Lecture notes: redesigning a helical minibinder, one step at a time

The target is an antibiotic biosynthesis monooxygenase from a bacterium of the Myxococcota.

Target sequence: MNEEIVWTLDGDIREGKQDELRALLSRASESVESEEAGTLGWEMFLSEDGTKLHALERYADSKAALAHLGGFAKIAKDFMAMVEVTGFAVYGAASEELRAAIADWQPRYHAPFGGFRR

Starting binder, the first incumbent: SERLSRKQFYAFMESIEYVAEALSREAESYRGNKGYEEAQRHLERVRSLLAKEDDESLDRATDHLTEARRLLIQMERQQ

Every structure and every verdict on binding below is computed from predicted models; nothing here has been measured in the laboratory.

Step 1. The change is Arg25Thr, in the binder's helix 1. The Arg25Thr variant is predicted to engage the target about as strongly as the incumbent does, so the incumbent stays. Arg25 forms a salt bridge with the target's Glu97, on a helix. Thr25 is uncharged and makes no lasting contact there. Small contacts appear elsewhere, including binder Ala22 against the target's Leu66. The flat result suggests that this salt bridge adds little to predicted binding in this setting.

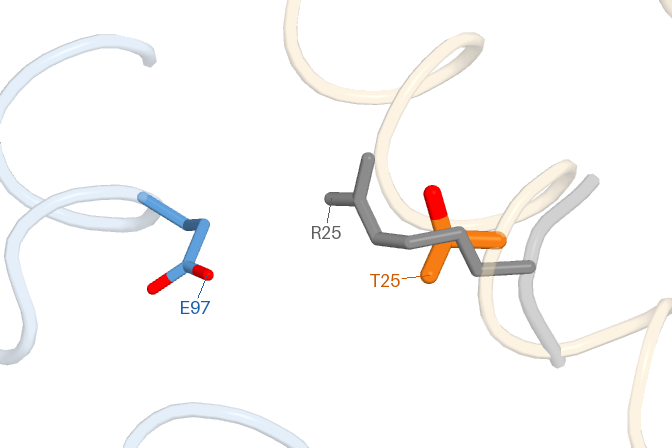
Close-up of Arg25Thr beside the target's Glu97, with the old side chain in gray, the new one in orange and the target in blue. Only one of the repeated predictions is pictured each time, with dashes for its possible hydrogen bonds; the text counts only contacts that most of the models share.

Step 2. The change is Ala22Ser, one helical turn before Arg25. According to the prediction, the Ala22Ser variant binds the target better than the incumbent, and it becomes the new incumbent, with Arg25 still in place. Ala22 only grazes the target's Leu66 and Glu97, whereas Ser22 rests firmly against Leu66. Binder Val19 also gains contact with the target's Gly70. Serine is still small, so the fuller contact probably comes without crowding, though the gain is more than these modest contacts plainly explain.

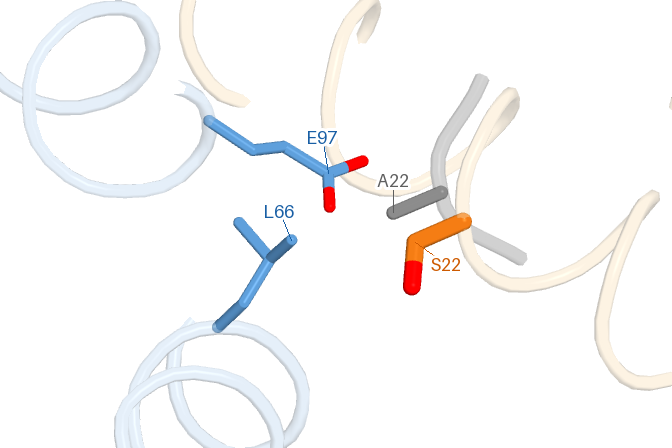
Close-up of Ala22Ser near the target's Leu66 and Glu97.

Step 3. Four changes come together: Ser1Glu in the leading loop, and Lys7Leu, Ala11Asn and Ser15Gly in helix 1. The computed consequence for complex formation is a large loss, and the incumbent stays. In the incumbent, Ala11 sits against the target's Asp104 and Trp105, and Ser15 hydrogen-bonds to Trp105 and to the backbone of Ala101. The model of the variant gives no reliable placement on the target, so the new side chains cannot be read. Glycine has no side chain to replace serine's hydrogen bonds, which may contribute, but the four changes cannot be told apart.

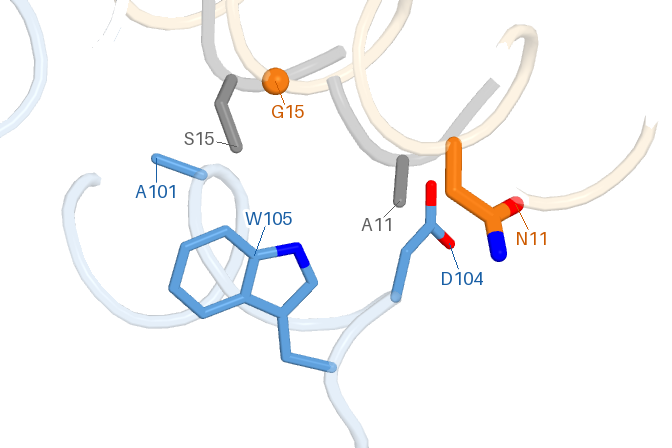
Close-up of Ala11Asn and Ser15Gly near the target's Ala101, Asp104 and Trp105.

Step 4. The changes are Glu2Trp in the loop, with Phe12Ile, Ser15Phe and Ser22Leu along helix 1. Computed against the incumbent, the set is strongly negative for binding and is dropped. Before the changes, Glu2 lies against the target's Ala81, Phe12 against Ala73 and Ala76, and Ser22 against Leu66, while Ser15 makes its two hydrogen bonds. Afterwards the predicted placement is again unreliable. Three of the four new side chains are much bulkier than the old, so crowding is a fair suspicion, but no single change can be blamed.

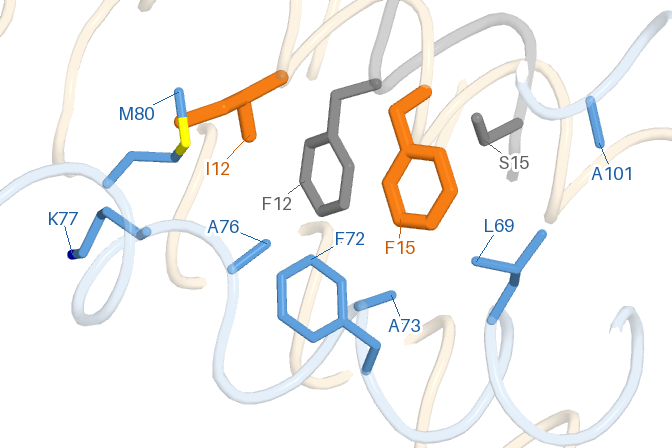
Close-up of Phe12Ile and Ser15Phe among target residues including Leu69, Phe72, Ala73, Ala76 and Ala101.

Step 5. The changes are Ser1Thr in the loop, Glu26Met near the end of helix 1, and Asp55Ala and Asp59Ser in helix 3. Together they appear to impair binding to the target severely, by prediction, and the incumbent stays. Asp59 forms a salt bridge with the target's Lys77, while Ser1 and Asp55 lie at the edge of the same lysine and Glu26 at the edge of Lys63. The variant has no trustworthy pose. Three negative charges disappear from beside target lysines, which probably weakens the attraction, though the set does not show which loss matters.

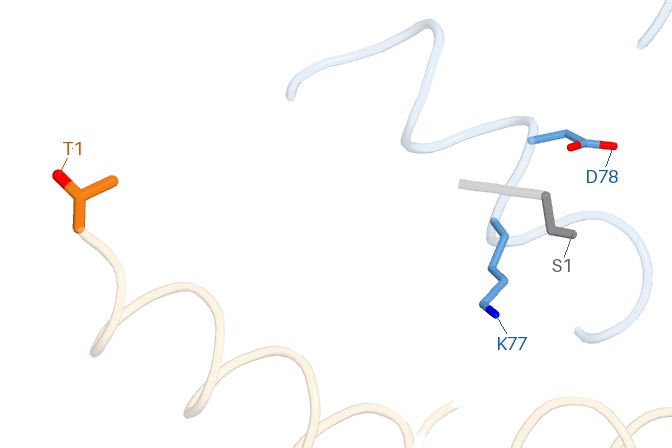
Close-up of Ser1Thr near the target's Lys77 and Asp78, with the variant laid onto the earlier design's pose.

Step 6. The change is Arg69Trp, alone, in helix 3. Under Arg69Trp, predicted affinity for the target goes down sharply, and Arg69 is kept. Arg69 forms salt bridges with the target's Glu35 and Glu36 and rests on Gly71. Trp69 still touches Glu36 and Gly71, and adds Ala67, but it has no charge to pair with the two glutamates. Contacts also slip elsewhere: Val19 loses Leu66 and Gly70, and Ile73 loses Glu35. The likeliest reason is the loss of a positive charge from an acidic patch, since contact alone does not make up for it.

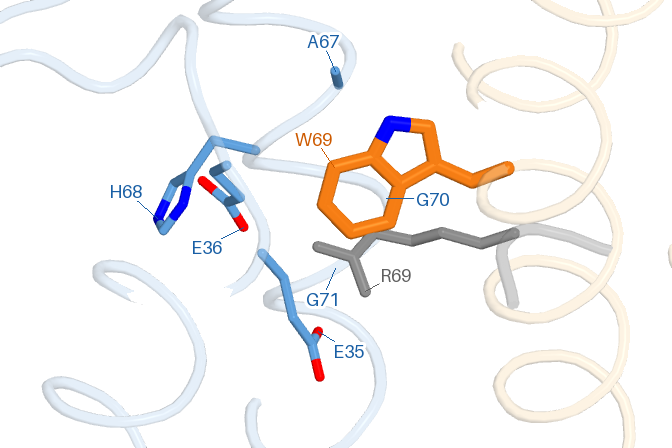
Close-up of Arg69Trp near the target's Glu35, Glu36, Ala67, His68, Gly70 and Gly71.

Step 7. The change is Glu2Pro, in the loop before helix 1. The Glu2Pro variant is predicted to engage the target more strongly than the incumbent does, and it becomes the new incumbent. Glu2 lies against the target's Ala81. Pro2 keeps that contact, adds Lys77, and makes a hydrogen bond to Lys77 through its own backbone. Nonpolar proline probably suits Ala81 better than a charged side chain does.

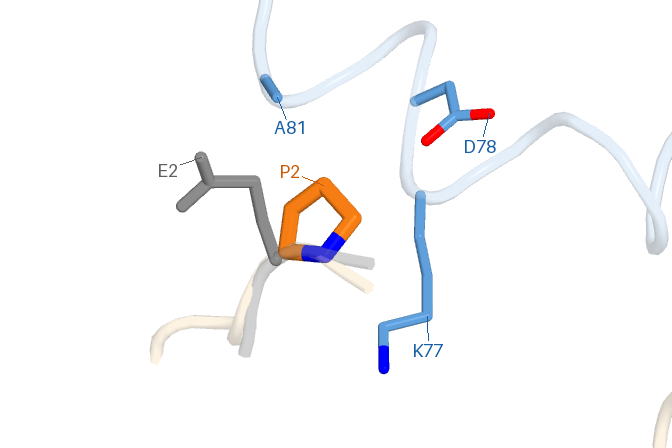
Close-up of Glu2Pro near the target's Lys77, Asp78 and Ala81.

Step 8. Four changes fall in helix 1: Phe12Trp, Glu14Gln, Ser15Ile and Tyr18Val. According to the prediction, the variant binds the target better than the incumbent, and all four are carried forward. Trp12 reaches the target's Phe72, Ala73, Ala76, Met80 and Trp105, a wider nonpolar surface than Phe12 covers. Gln14 hydrogen-bonds to the backbone of Ala100, where Glu14 only skirts Ala101 and Asp104. Ile15 gives up both of Ser15's hydrogen bonds and rests on Leu69 instead. Val18 trades Ala100 for Leu66 and Glu97 while keeping Ala101. More nonpolar contact probably helps overall, but the gain belongs to the set, not to any one member.

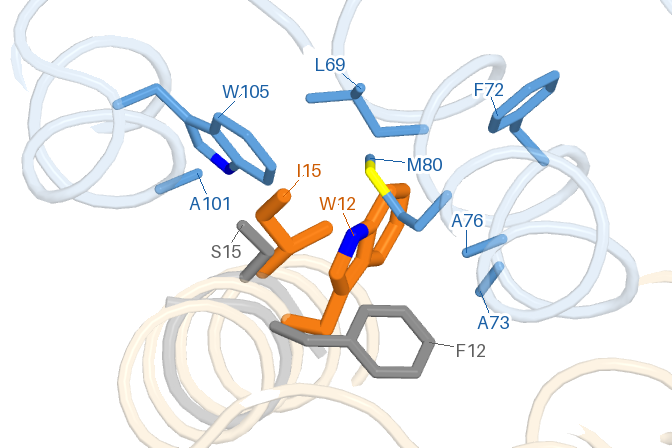
Close-up of Phe12Trp and Ser15Ile among target residues including Leu69, Phe72, Ala73, Met80 and Trp105.

Step 9. Four more changes in helix 1 follow: Ile16Val, Val19Met, Arg25Lys and Glu26Gln. The computed consequence for the complex is a large loss, and none is kept. Ile16 rests on the target's Ala73, and the shorter Val16 does not hold that contact. Met19 swaps Leu66 for Leu69 and keeps Gly70. Lys25 does not keep the salt bridge with Glu97, and Gln26 makes no steady contact. Trp12 also loses Phe72 and Ala73. Weaker nonpolar contact around Ala73 is a plausible part of the cause, but the changes are not separated.

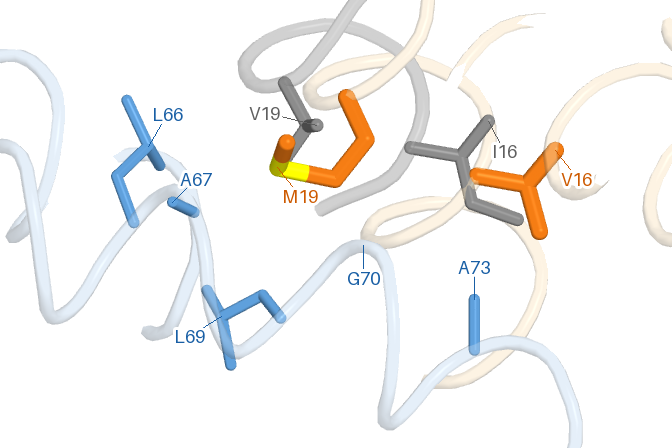
Close-up of Ile16Val and Val19Met near the target's Leu66, Ala67, Leu69, Gly70 and Ala73.

Step 10. The change is Arg47Lys, in helix 2. Computed against the incumbent, it is flat for binding, and Arg47 stays. Neither side chain has a steady contact with the target, and both carry a positive charge. A like-for-like swap away from the interface would be expected to matter little.

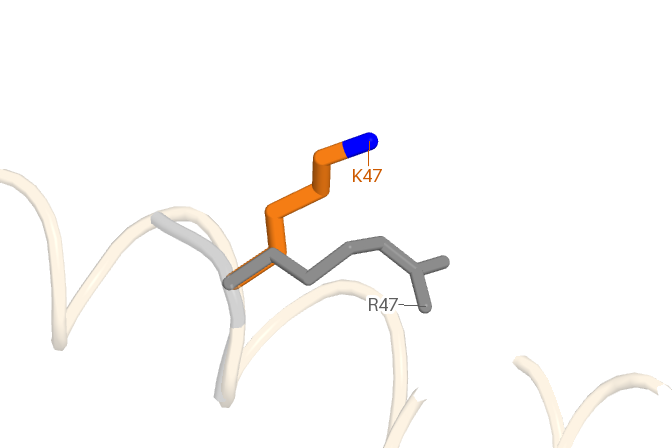
Close-up of Arg47Lys, with no target residue near enough to be drawn.

Step 11. The change is Ile73Glu, in helix 3. It appears to have no real effect on predicted binding to the target, and the incumbent stays. Ile73 rests on the target's Glu35, while Glu73 only brushes it. The model also loses Arg69's salt bridges with Glu35 and Glu36, yet gains one between Glu26 and the target's Lys63, and a hydrogen bond from Asp55's backbone to Lys77. A new negative charge beside Glu35 looks unhelpful on paper, so the gains elsewhere may offset it.

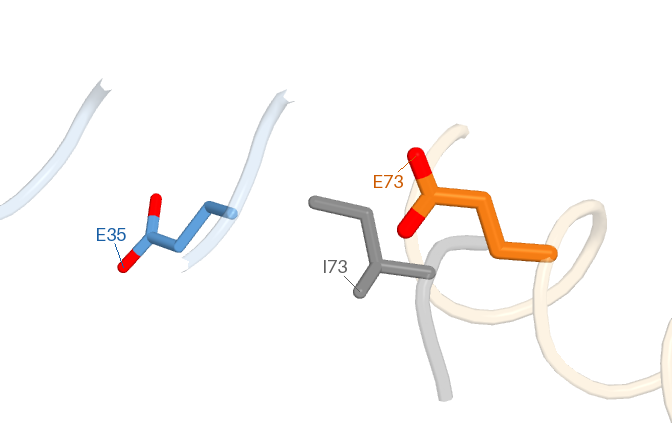
Close-up of Ile73Glu beside the target's Glu35.

Step 12. The change is Asp59Ser, this time alone. Under Asp59Ser, predicted affinity for the target holds steady, and Asp59 is retained. Asp59's salt bridge with the target's Lys77 is gone, since serine has no charge, and the bridges from Asp55 to Lys77 and from Arg69 to Glu35 go too. Glu26 now pairs with Lys63, and Leu65 and Thr66 touch Gly70 and Lys74. These new contacts may compensate. In this background, at least, the Asp59 bridge seems dispensable.

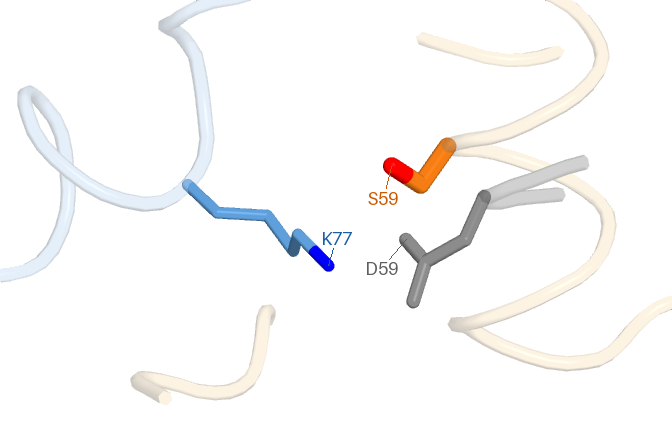
Close-up of Asp59Ser near the target's Lys77.

Step 13. The changes are Pro2Ile in the loop, Val19Thr in helix 1, and Asp59Gly and Arg69Ala in helix 3. The variant is predicted to engage the target far less strongly than the incumbent does, and it is set aside. Pro2 rests on the target's Lys77 and Ala81, Val19 on Leu66 and Gly70, and Arg69 pairs with Glu35 and Glu36. No dependable pose emerges for the variant. Removing Arg69's positive charge is a likely contributor, given its neighbors, but the other three changes may share the cost.

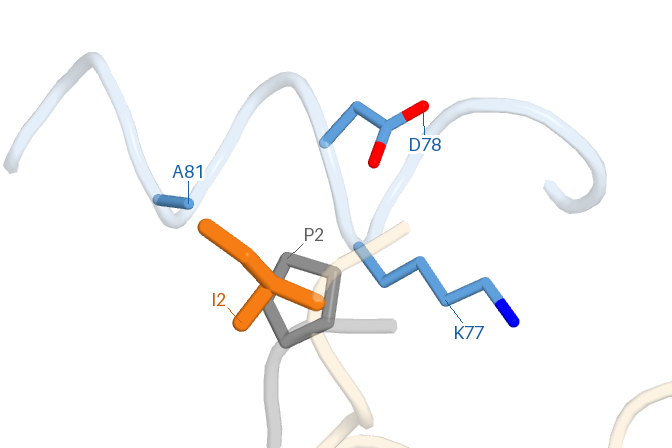
Close-up of Pro2Ile near the target's Lys77, Asp78 and Ala81.

Step 14. The changes are Leu4Ala in the loop, Ser22Ala and Arg25Glu in helix 1, and Arg69Gln in helix 3. According to the prediction, the variant binds the target much worse than the incumbent, which stays. Ala4 is too small to keep Leu4's contacts with the target's Lys77 and Met80. Glu25 faces Glu97 with a matching negative charge, and Gln69 loses both salt bridges, only skimming Ala67 and Gly71. Charge probably works against the variant at two places, though the share of each change is unknown.

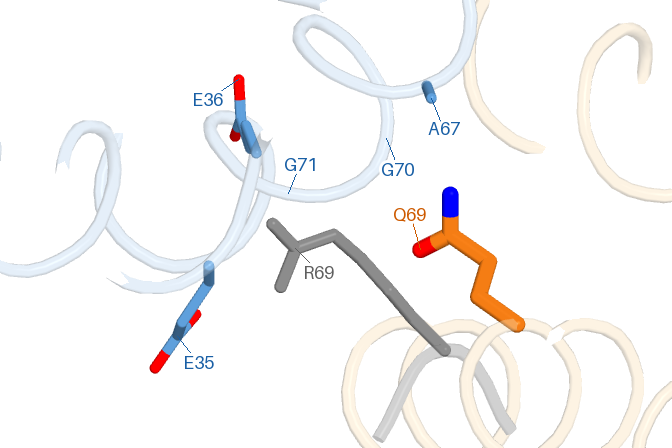
Close-up of Arg69Gln near the target's Glu35, Glu36, Ala67, Gly70 and Gly71.

Step 15. The change is Tyr10Arg, in helix 1. The computed consequence for complex formation is no clear difference, and Tyr10 stays. Both side chains only skim the target's Asp104. Arginine's positive charge might be expected to favor an aspartate, but the model shows no salt bridge, which fits the flat result.

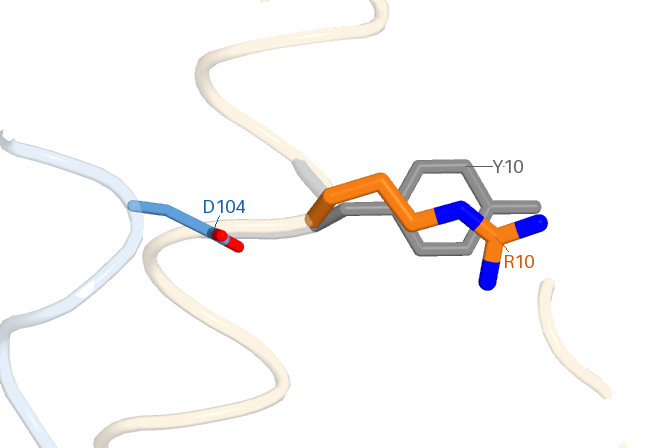
Close-up of Tyr10Arg near the target's Asp104.

Step 16. The change is Ser24Ala, also in helix 1. Computed against the incumbent, it is flat for binding, and Ser24 stays. Neither side chain has a steady contact with the target, so a small change in polarity here probably has little to act on.

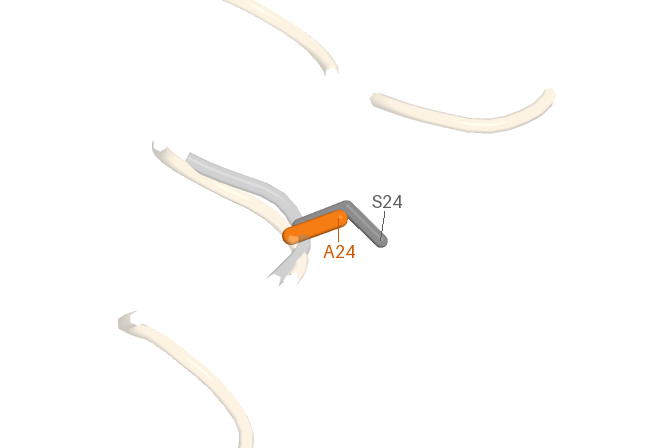
Close-up of Ser24Ala, with no target residue near enough to be drawn.

Step 17. The change is Trp12Val, alone. It appears to have no real effect on predicted binding to the target, and Trp12 stays. Of Trp12's five target contacts, Val12 keeps only Ala76, and Leu4 loses Met80. In exchange, Ile15 reaches Trp105, Val18 reaches Ala100 and Val19 reaches Leu69. Neighboring nonpolar side chains seem to cover for the missing aromatic ring.

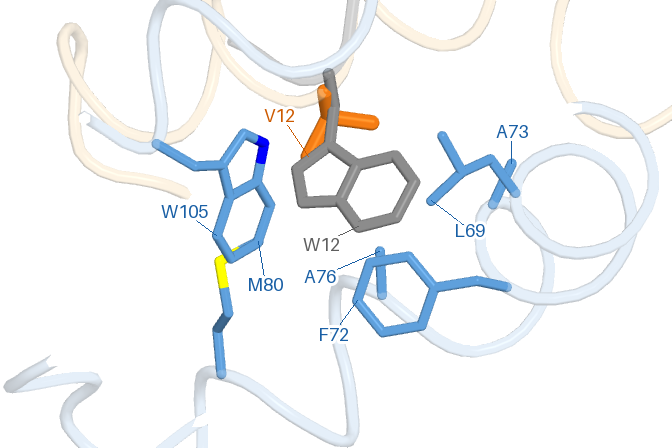
Close-up of Trp12Val among target residues including Phe72, Ala73, Ala76, Met80 and Trp105.

Step 18. The change is Thr62Tyr, in helix 3. Under Thr62Tyr, predicted affinity for the target goes down, and Thr62 stays. Thr62 rests on the target's Ala73; Tyr62 keeps that contact and adds Lys74. Yet Asp55 loses its salt bridge with Lys77, and Arg69 loses those with Glu35 and Glu36. Similar bridges vanish in steps 11 and 12 without a net cost, so their loss alone is not a full explanation. Tyrosine's larger size is a likely part of the problem.

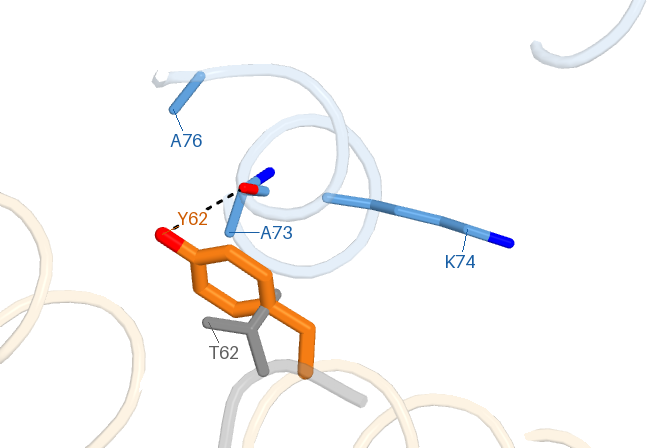
Close-up of Thr62Tyr near the target's Ala73, Lys74 and Ala76.

Step 19. The changes are Trp12Leu, Gln14Val and Glu26Trp in helix 1, with Arg69Asn in helix 3. The variant is predicted to engage the target less strongly than the incumbent does, and the incumbent stands. Leu12 keeps the target's Ala73 and Ala76 but not Phe72, Met80 or Trp105. Val14 still touches Ala101 but cannot make Gln14's side-chain hydrogen bond to the backbone of Ala100. Trp26 rests on Lys63, and Asn69 loses the salt bridges with Glu35 and Glu36. The missing positive charge at position 69 probably contributes, but the set does not isolate it.

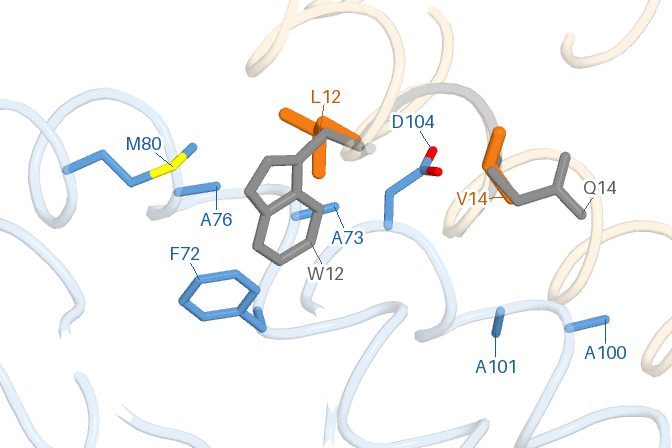
Close-up of Trp12Leu and Gln14Val among target residues including Phe72, Ala73, Met80, Ala100 and Ala101.

The best design overall is therefore the incumbent from step 8, which carries Glu2Pro, Phe12Trp, Glu14Gln, Ser15Ile, Tyr18Val and Ala22Ser. It is predicted to bind far better than the starting binder.

Final binder: SPRLSRKQFYAWMQIIEVVAESLSREAESYRGNKGYEEAQRHLERVRSLLAKEDDESLDRATDHLTEARRLLIQMERQQ

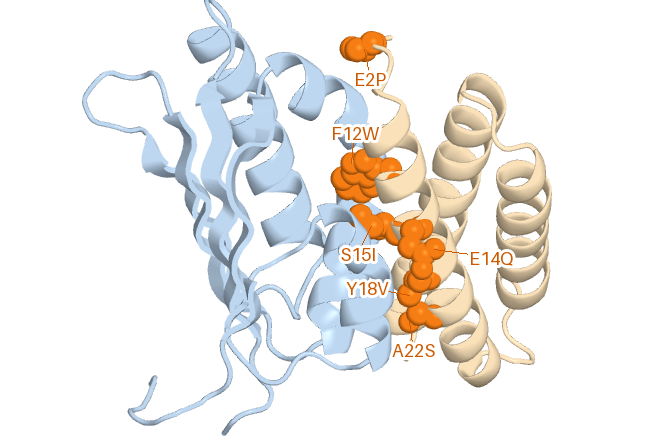
The whole final complex, with the target in pale blue, the binder in pale orange and the side chains that differ from the start as orange spheres.

What this target wants from a binder, as far as the predictions go, is a nonpolar helix 1 flanked by well-placed charge. Positions 12, 15, 16, 18 and 19 face the target's Leu66, Leu69, Ala73 and neighboring residues, and the predictions favor nonpolar side chains there. Tryptophan at 12 is serviceable but not essential, since valine does as well alone. Isoleucine at 15 and valine at 18 are supported only as part of a set. Position 22 favors a small serine, and position 2 favors proline; bulkier replacements at either appear only in losing sets.

Position 69 most clearly wants arginine, facing Glu35 and Glu36. Tryptophan fails there alone, and alanine, glutamine and asparagine all appear in losing sets. Even so, some flat variants lose those modelled salt bridges while keeping the arginine, so the bridges are not the whole story. Position 62 favors a small threonine over tyrosine. At position 14, glutamine belongs to a winning set and valine to a losing one, which hints at a polar, uncharged preference.

Other charges look more forgiving: Arg25 and Asp59 can each be replaced alone without a predicted cost, though putting a negative charge at 25, beside Glu97, is best avoided. Positions 10, 24 and 47 offer little leverage in the changes tried. The main things to avoid are losing the arginine at 69, adding bulk at 62, and changing several contact positions at once, which often costs the predicted pose and hides the cause.